Client: What is the starting design, and how does it sit? The target is a DinB family protein from Acetobacter, possibly just one domain: MLKDIMIYKKWIDDNAINSLLEAEKDKCQKSIDDIRFWLAHINIVDQIFKAHLSGQKHDYTSTVTHDLPPIQDIIESIHETDQWFIDYAETLDGNNPNKPIDFIFTDGSPGTLTPSEMLTHLLTHGLYHLSVLDQKISEHGYGLKGVLLTTHKKSLSK

The binder is this nanobody: QVQLQESGGGLVQPGGSLRLSCAASGDISGIIATGWYRQSPGKQRELVATIFFIGETDHVYSVKGRFTISRENAKNAWYLQMNSLKPEDTGVYYCHAFSLFLRNSWGQGTQVTVSS

Structure prediction before any mutation:
Amino acid sequence: MLKDIMIYKKWIDDNAINSLLEAEKDKCQKSIDDIRFWLAHINIVDQIFKAHLSGQKHDYTSTVTHDLPPIQDIIESIHETDQWFIDYAETLDGNNPNKPIDFIFTDGSPGTLTPSEMLTHLLTHGLYHLSVLDQKISEHGYGLKGVLLTTHKKSLSK
Amino acid sequence: QVQLQESGGGLVQPGGSLRLSCAASGDISGIIATGWYRQSPGKQRELVATIFFIGETDHVYSVKGRFTISRENAKNAWYLQMNSLKPEDTGVYYCHAFSLFLRNSWGQGTQVTVSS
């Protein structure tokens, strides 16, 4: 079910948030900067697709920014968007017809995707960036404590 | 296993253009994102552009509007068109592939030098 996939996305995002908080506690500025940047980027893309899914406009012209929000604001925004996607995915498991949505990518090119394709992309987009990040930050002890679906499923059965 | 081979690097004057190519071979059936990273002297490797299976692209802000990533699925290849090149774009450019199995594959790198 797509709901379970969005719960899995939230779990991955929470692991990255935990690594950020550990790096902040240890004052490891390099790891703080790396994790904060990529979490903010992931959240911007999430917000763009939330706007597409809800039929609303967004003001993003880029998915990256050098004006990063405070760490706590990034965390709160991620929690809000992840919960919104879980709730939205539940409607797709129900009566939502999953109709294709026309939209414009931030580069100005046209796109057409179903809601389920958009949600699946948000998972794989986050996994991509966090997997690359994980290789970099693990050298400093702040690696993610798991990103695989099988690891997530084990944590649920505990 | 995926093998990646870059081509198209070289020396170019500021304001010029280059087109990098990456050819993939081996087990390509799980790839969901392909792209380019670069490493400038004395700096860490950074993302330049990625294209995802659904057509969404990510670009680093410093190349926005100047670089375009594209993919040619029939040839298992992707390209980086680099326009309006600046000395800051100098570095080694690596093609990159990411799979459903969370594997990262890298090419050997191709040198791009922007200098008068």

Consultant: Its CDR2 and CDR3 loops lie against a largely helical surface. Binder Phe52 rests on target His121, His125 and Tyr128, while binder Asp58 hydrogen-bonds to target His41, His125 and His129. Numbering runs sequentially along each chain, without an antibody scheme. All structures and binding outcomes here are computed, not measured.

Client: What does the first trial, Phe52Tyr with Glu56Leu in CDR2, do?

Consultant: It is expected to reduce affinity sharply. Originally, Phe52 fits among the target's rings, and Glu56 touches target Phe105 and hydrogen-bonds to His121. The variant has no reliable placement. The added hydroxyl may crowd the site, but either swap could be responsible, and the starting sequence remains the working design.

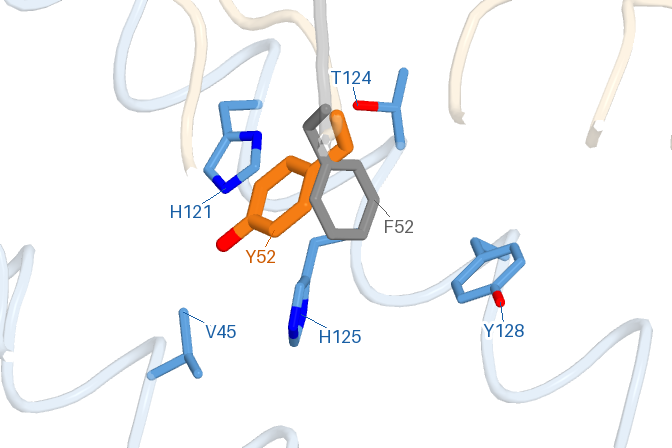
Phe52Tyr overlaid on the earlier pose near target His121, His125 and Tyr128, with the old side chain gray, the new one orange and target residues blue. The close-ups each come from a single predicted structure, whose polar contacts are dashed; the text goes by what most predictions agree on, which may be fewer bonds.

Client: And Phe52Gln, paired with Ala33Met in CDR1?

Consultant: A large drop in affinity is predicted, with no dependable pose. Glutamine replaces the aromatic ring with a polar amide, while methionine adds bulk where Ala33 has no consistent target contact. Their effects cannot be separated.

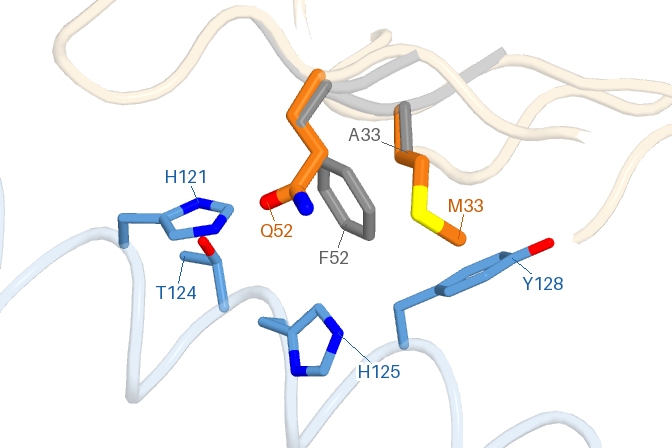
Phe52Gln and Ala33Met overlaid on the earlier pose, with target His121, Thr124, His125 and Tyr128.

Client: How about Ile32Val with Glu56Met?

Consultant: This pair is expected to enhance affinity and becomes the working design. Met56 gives up the hydrogen bond to target His121 but lies against Val45, Phe105, His121 and His125. Meanwhile, binder residue 32 loses target Thr124, and binder Tyr61 loses target Val64. A flexible, nonpolar chain plausibly suits that partly hydrophobic patch better than a carboxylate, though neither swap is tested alone.

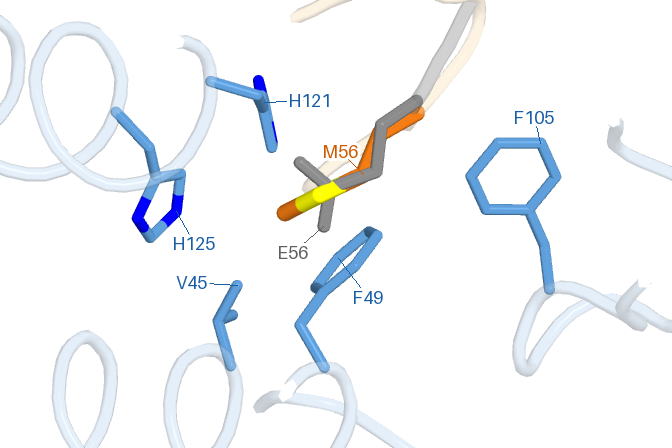
Glu56Met among target Val45, Phe49, Phe105, His121 and His125.

Client: What happens with Phe52Leu by itself?

Consultant: It is expected to reduce affinity greatly. The phenylalanine's contacts with target His121, His125 and Tyr128 give way to an uncertain pose. Leucine is also hydrophobic, so I infer that the ring's size and flat shape matter.

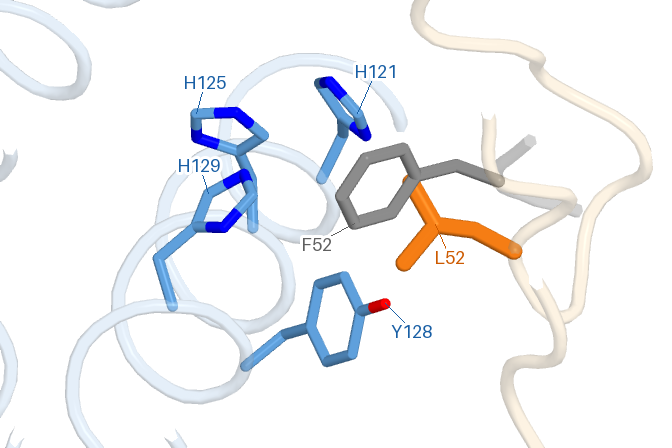
Phe52Leu beside target His121, His125, Tyr128 and His129.

Client: And Ile54Phe, nearby in CDR2?

Consultant: Predicted affinity is about the same, so Ile54 stays. Isoleucine touches target Leu113 and His121, whereas phenylalanine keeps Leu113 and reaches Glu117 and Thr120. Binder Met56 trades target Val45 and His125 for Leu113, and binder Gln44 gains a hydrogen bond to target Lys136. The gains and losses seem to balance.

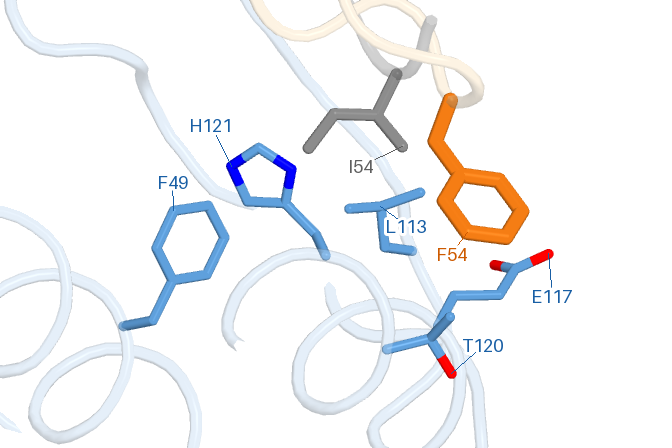
Ile54Phe with target Phe49, Leu113, Glu117, Thr120 and His121.

Client: In CDR3, what does Phe98Leu do?

Consultant: Expect it to reduce affinity steeply. Phe98 lies against target Leu127 and Tyr128, and with leucine the binder finds no convincing position. The smaller, branched side chain probably cannot cover that surface as the ring does.

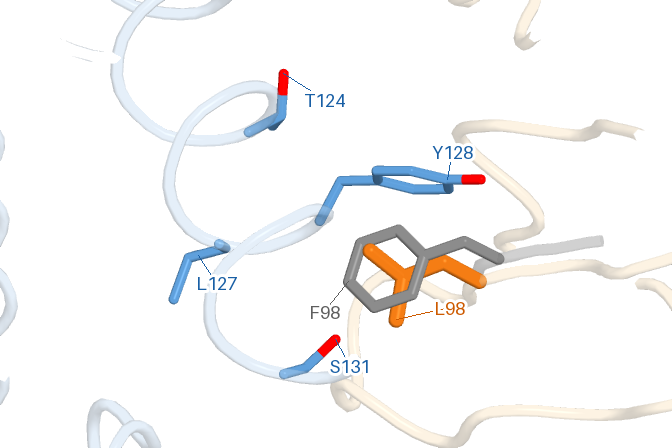
Phe98Leu near target Thr124, Leu127, Tyr128 and Ser131.

Client: Suppose Ile54Phe comes with Leu102Gly?

Consultant: Little change in affinity is expected, and neither swap is kept. Phe54 again reaches target Glu117 and Thr120. Leu102 nestles against target Leu127, Val147 and Leu148, while glycine only grazes Leu148. Since Ile54Phe alone is also neutral, that leucine looks dispensable here, perhaps offset by new contacts such as binder Val32 with target Thr124.

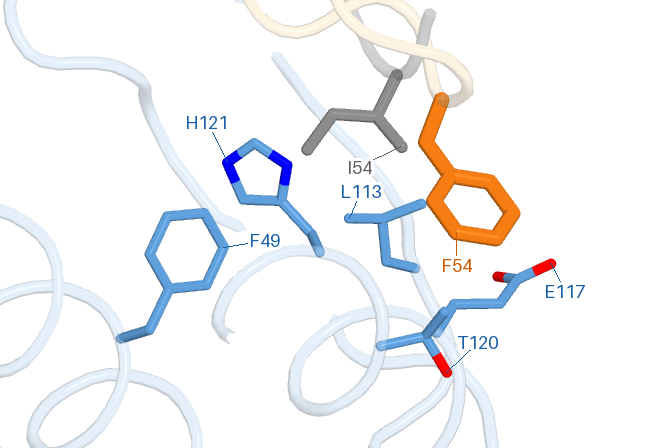
Ile54Phe in the paired variant, with target Phe49, Leu113, Glu117, Thr120 and His121.

Client: What about Ala33Gly and Phe98Trp?

Consultant: Together they are expected to reduce affinity severely, and the pose becomes unreliable. Tryptophan may be too big for the phenylalanine's place against target Leu127 and Tyr128. Alternatively, glycine may loosen CDR1, even though Ala33 makes no stable target contact.

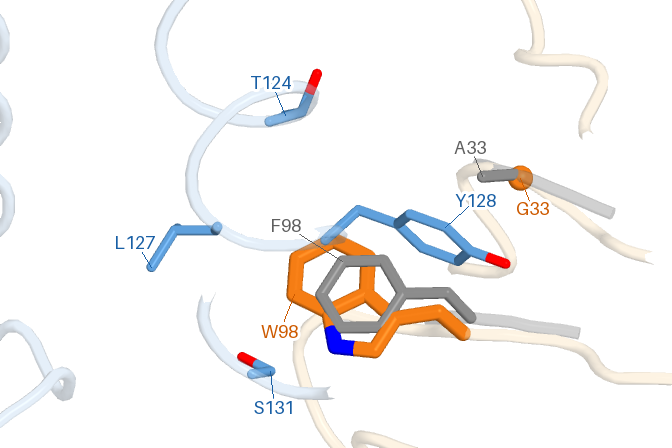
Phe98Trp and Ala33Gly, with target Thr124, Leu127, Tyr128 and Ser131.

Client: How does Ile54Val fare?

Consultant: It should leave affinity essentially unchanged, by prediction, and the working design keeps isoleucine. Valine, one carbon smaller, still reaches target Leu113 and His121, although binder Tyr37 slips off target Val132. This position appears to allow some range of hydrophobic sizes.

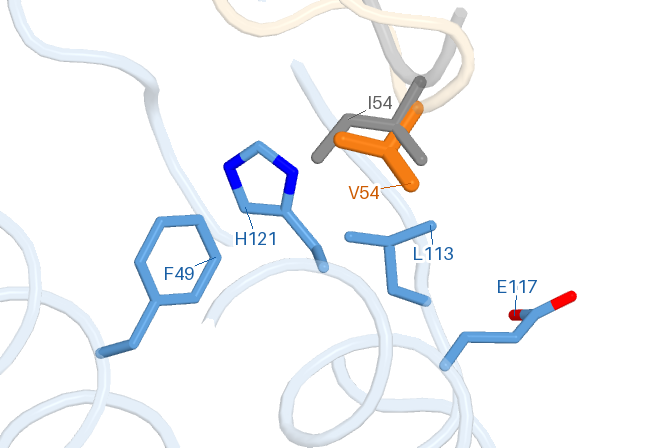
Ile54Val with target Phe49, Leu113, Glu117 and His121.

Client: And the trial combining Thr50Tyr with Leu100Phe?

Consultant: Predicted affinity falls a long way. Binder Thr50 touches and hydrogen-bonds to target Tyr128, while Leu100 only brushes target Thr124. With both enlarged, no trustworthy pose emerges. Tyrosine may lack room beside Tyr128, but the phenylalanine could also be at fault.

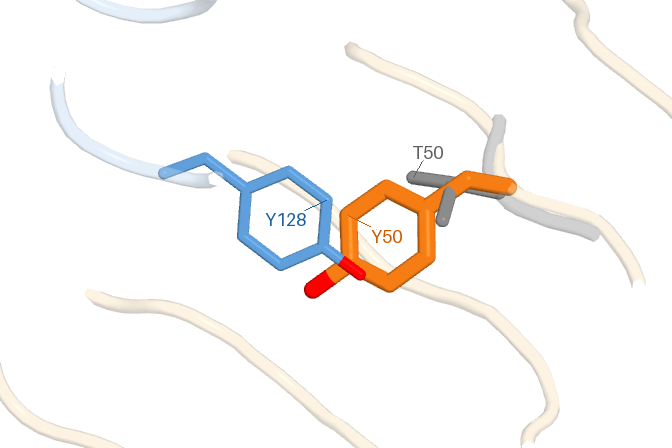
Thr50Tyr overlaid on the earlier pose, next to target Tyr128.

Client: What does Asp58Glu do?

Consultant: That swap is expected to enhance affinity, and it joins the working design. Glutamate keeps the aspartate's hydrogen bonds to target His41, His125 and His129, and now also rests against His41. Binder Thr57 gains a hydrogen bond to target Asp107. The extra methylene probably lets the carboxylate reach the histidines while the loop settles more comfortably.

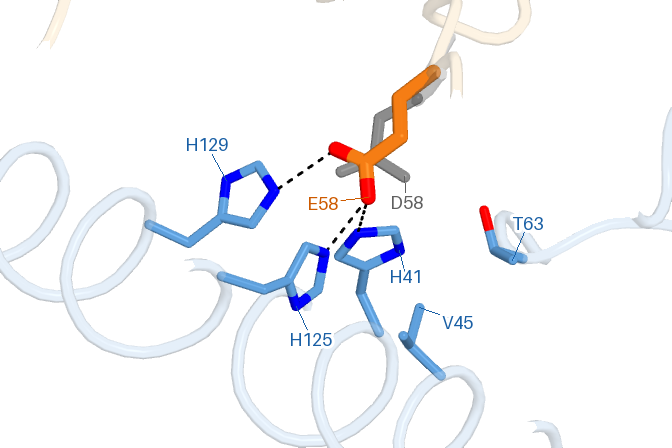
Asp58Glu with target His41, Val45, Thr63, His125 and His129.

Client: How about Thr50Ser with Leu100Ile?

Consultant: They are expected to enhance affinity, so both are carried forward. Serine retains the threonine's contact and hydrogen bond with target Tyr128, and residue 100 still only skims Thr124. Binder Ala33 now meets Tyr128, while binder Lys64 loses a hydrogen bond to target Ser62. Removing a methyl might let Tyr128 sit closer, but these small shifts don't settle which swap helps.

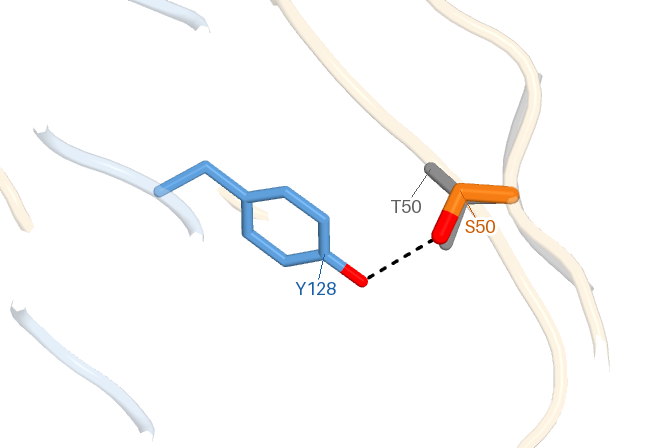
Thr50Ser beside target Tyr128.

Client: And Phe52Glu with Ile100Phe?

Consultant: The prediction is a heavy loss of affinity, without a credible pose. A small, charged group replaces the ring against target His121, His125 and Tyr128, which fits the other losses at position 52. Phenylalanine at 100, where isoleucine hardly meets the target, may contribute too.

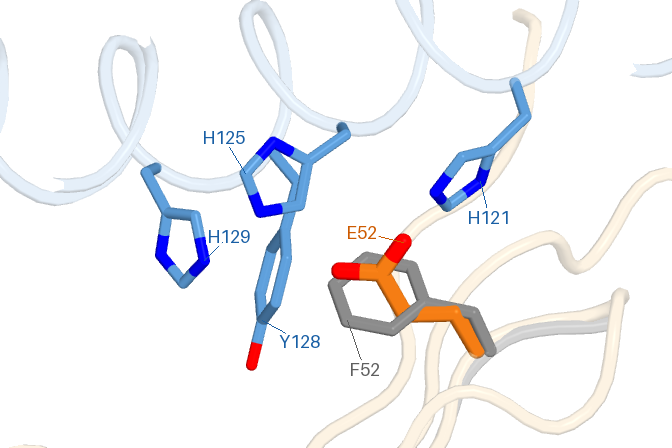
Phe52Glu near target His121, His125, Tyr128 and His129.

Client: What comes of Gly55Pro with Asn104Arg?

Consultant: They are expected to reduce affinity substantially. Binder Asn104 only grazes the target, whereas arginine lies against Tyr128 and hydrogen-bonds to its backbone and to Ser131. Proline, like glycine, scarcely touches target Phe105. However, binder Tyr37 loses its hydrogen bond to Tyr128, and Ile54 loses its contact with Phe105. Arginine may disturb the arrangement around Tyr128, or proline may strain the CDR2 turn.

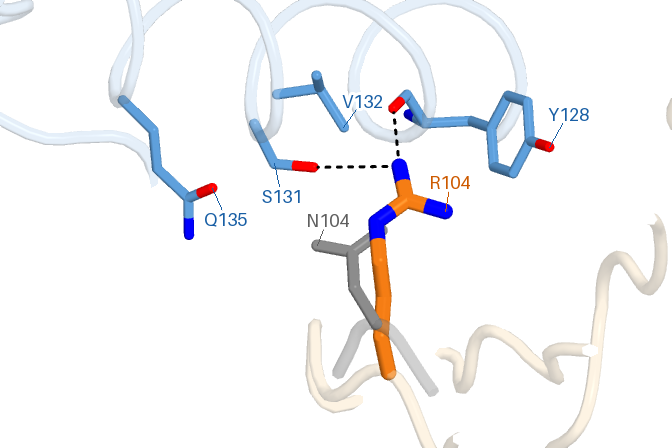
Asn104Arg with target Tyr128, Ser131, Val132 and Gln135.

Client: And Ile54Trp with Glu58Thr?

Consultant: Expected affinity is far lower, and the placement is uncertain. In the working design, Ile54 touches target Phe49, Phe105, Leu113 and His121, and Glu58 bonds to the histidine cluster. Tryptophan may overfill the first site, while short, neutral threonine probably cannot serve the second. Either could explain the result.

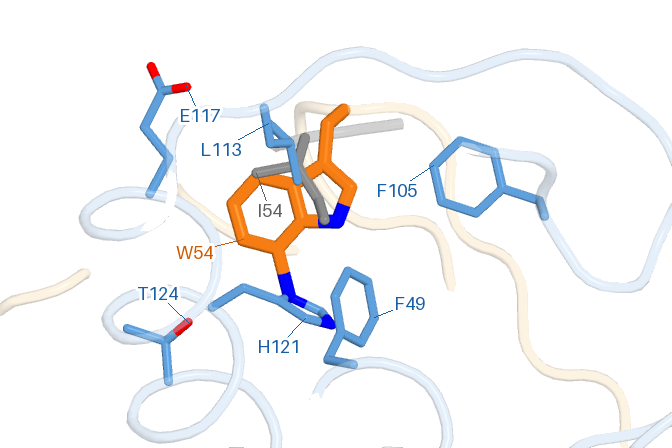
Ile54Trp with target Phe49, Phe105, Leu113, Glu117, His121 and Thr124.

Client: Which design is best overall?

Consultant: The one carrying Ile32Val, Thr50Ser, Glu56Met, Asp58Glu and Leu100Ile. It is expected to enhance affinity greatly over the start, though its modelled interface is only moderately certain. Its sequence is: QVQLQESGGGLVQPGGSLRLSCAASGDISGIVATGWYRQSPGKQRELVASIFFIGMTEHVYSVKGRFTISRENAKNAWYLQMNSLKPEDTGVYYCHAFSIFLRNSWGQGTQVTVSS

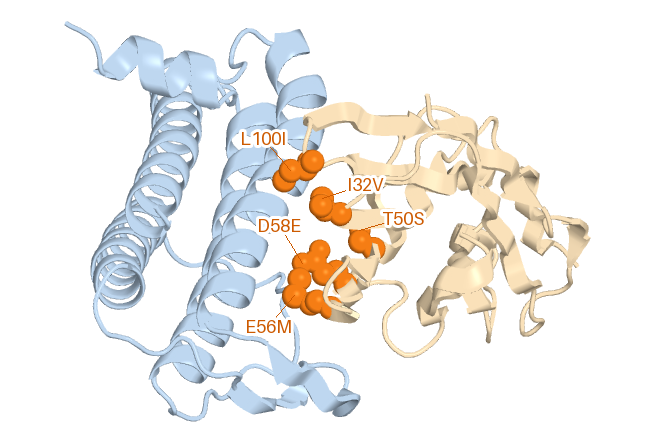
The whole final complex, with the target pale blue, the binder pale orange and side chains that differ from the start as orange spheres.

Client: So what does this target want from a binder?

Consultant: The predictions favor phenylalanine at binder positions 52 and 98, covering target His121, His125, Leu127 and Tyr128. Position 58 suits a carboxylate facing target His41, His125 and His129, with glutamate preferred over aspartate. On evidence from paired swaps, they also favor methionine at 56, against target Val45, Phe49 and Phe105, and a small hydroxyl side chain at 50, bonding to Tyr128 alongside binder Tyr37.

Binder position 54 accepts valine, isoleucine or phenylalanine, and Leu102 appears optional. Avoid replacing either key phenylalanine, even with leucine. Be wary of bulky residues around Tyr128, tryptophan at 54, proline at 55 and losing the acid at 58, although each appears only alongside another swap.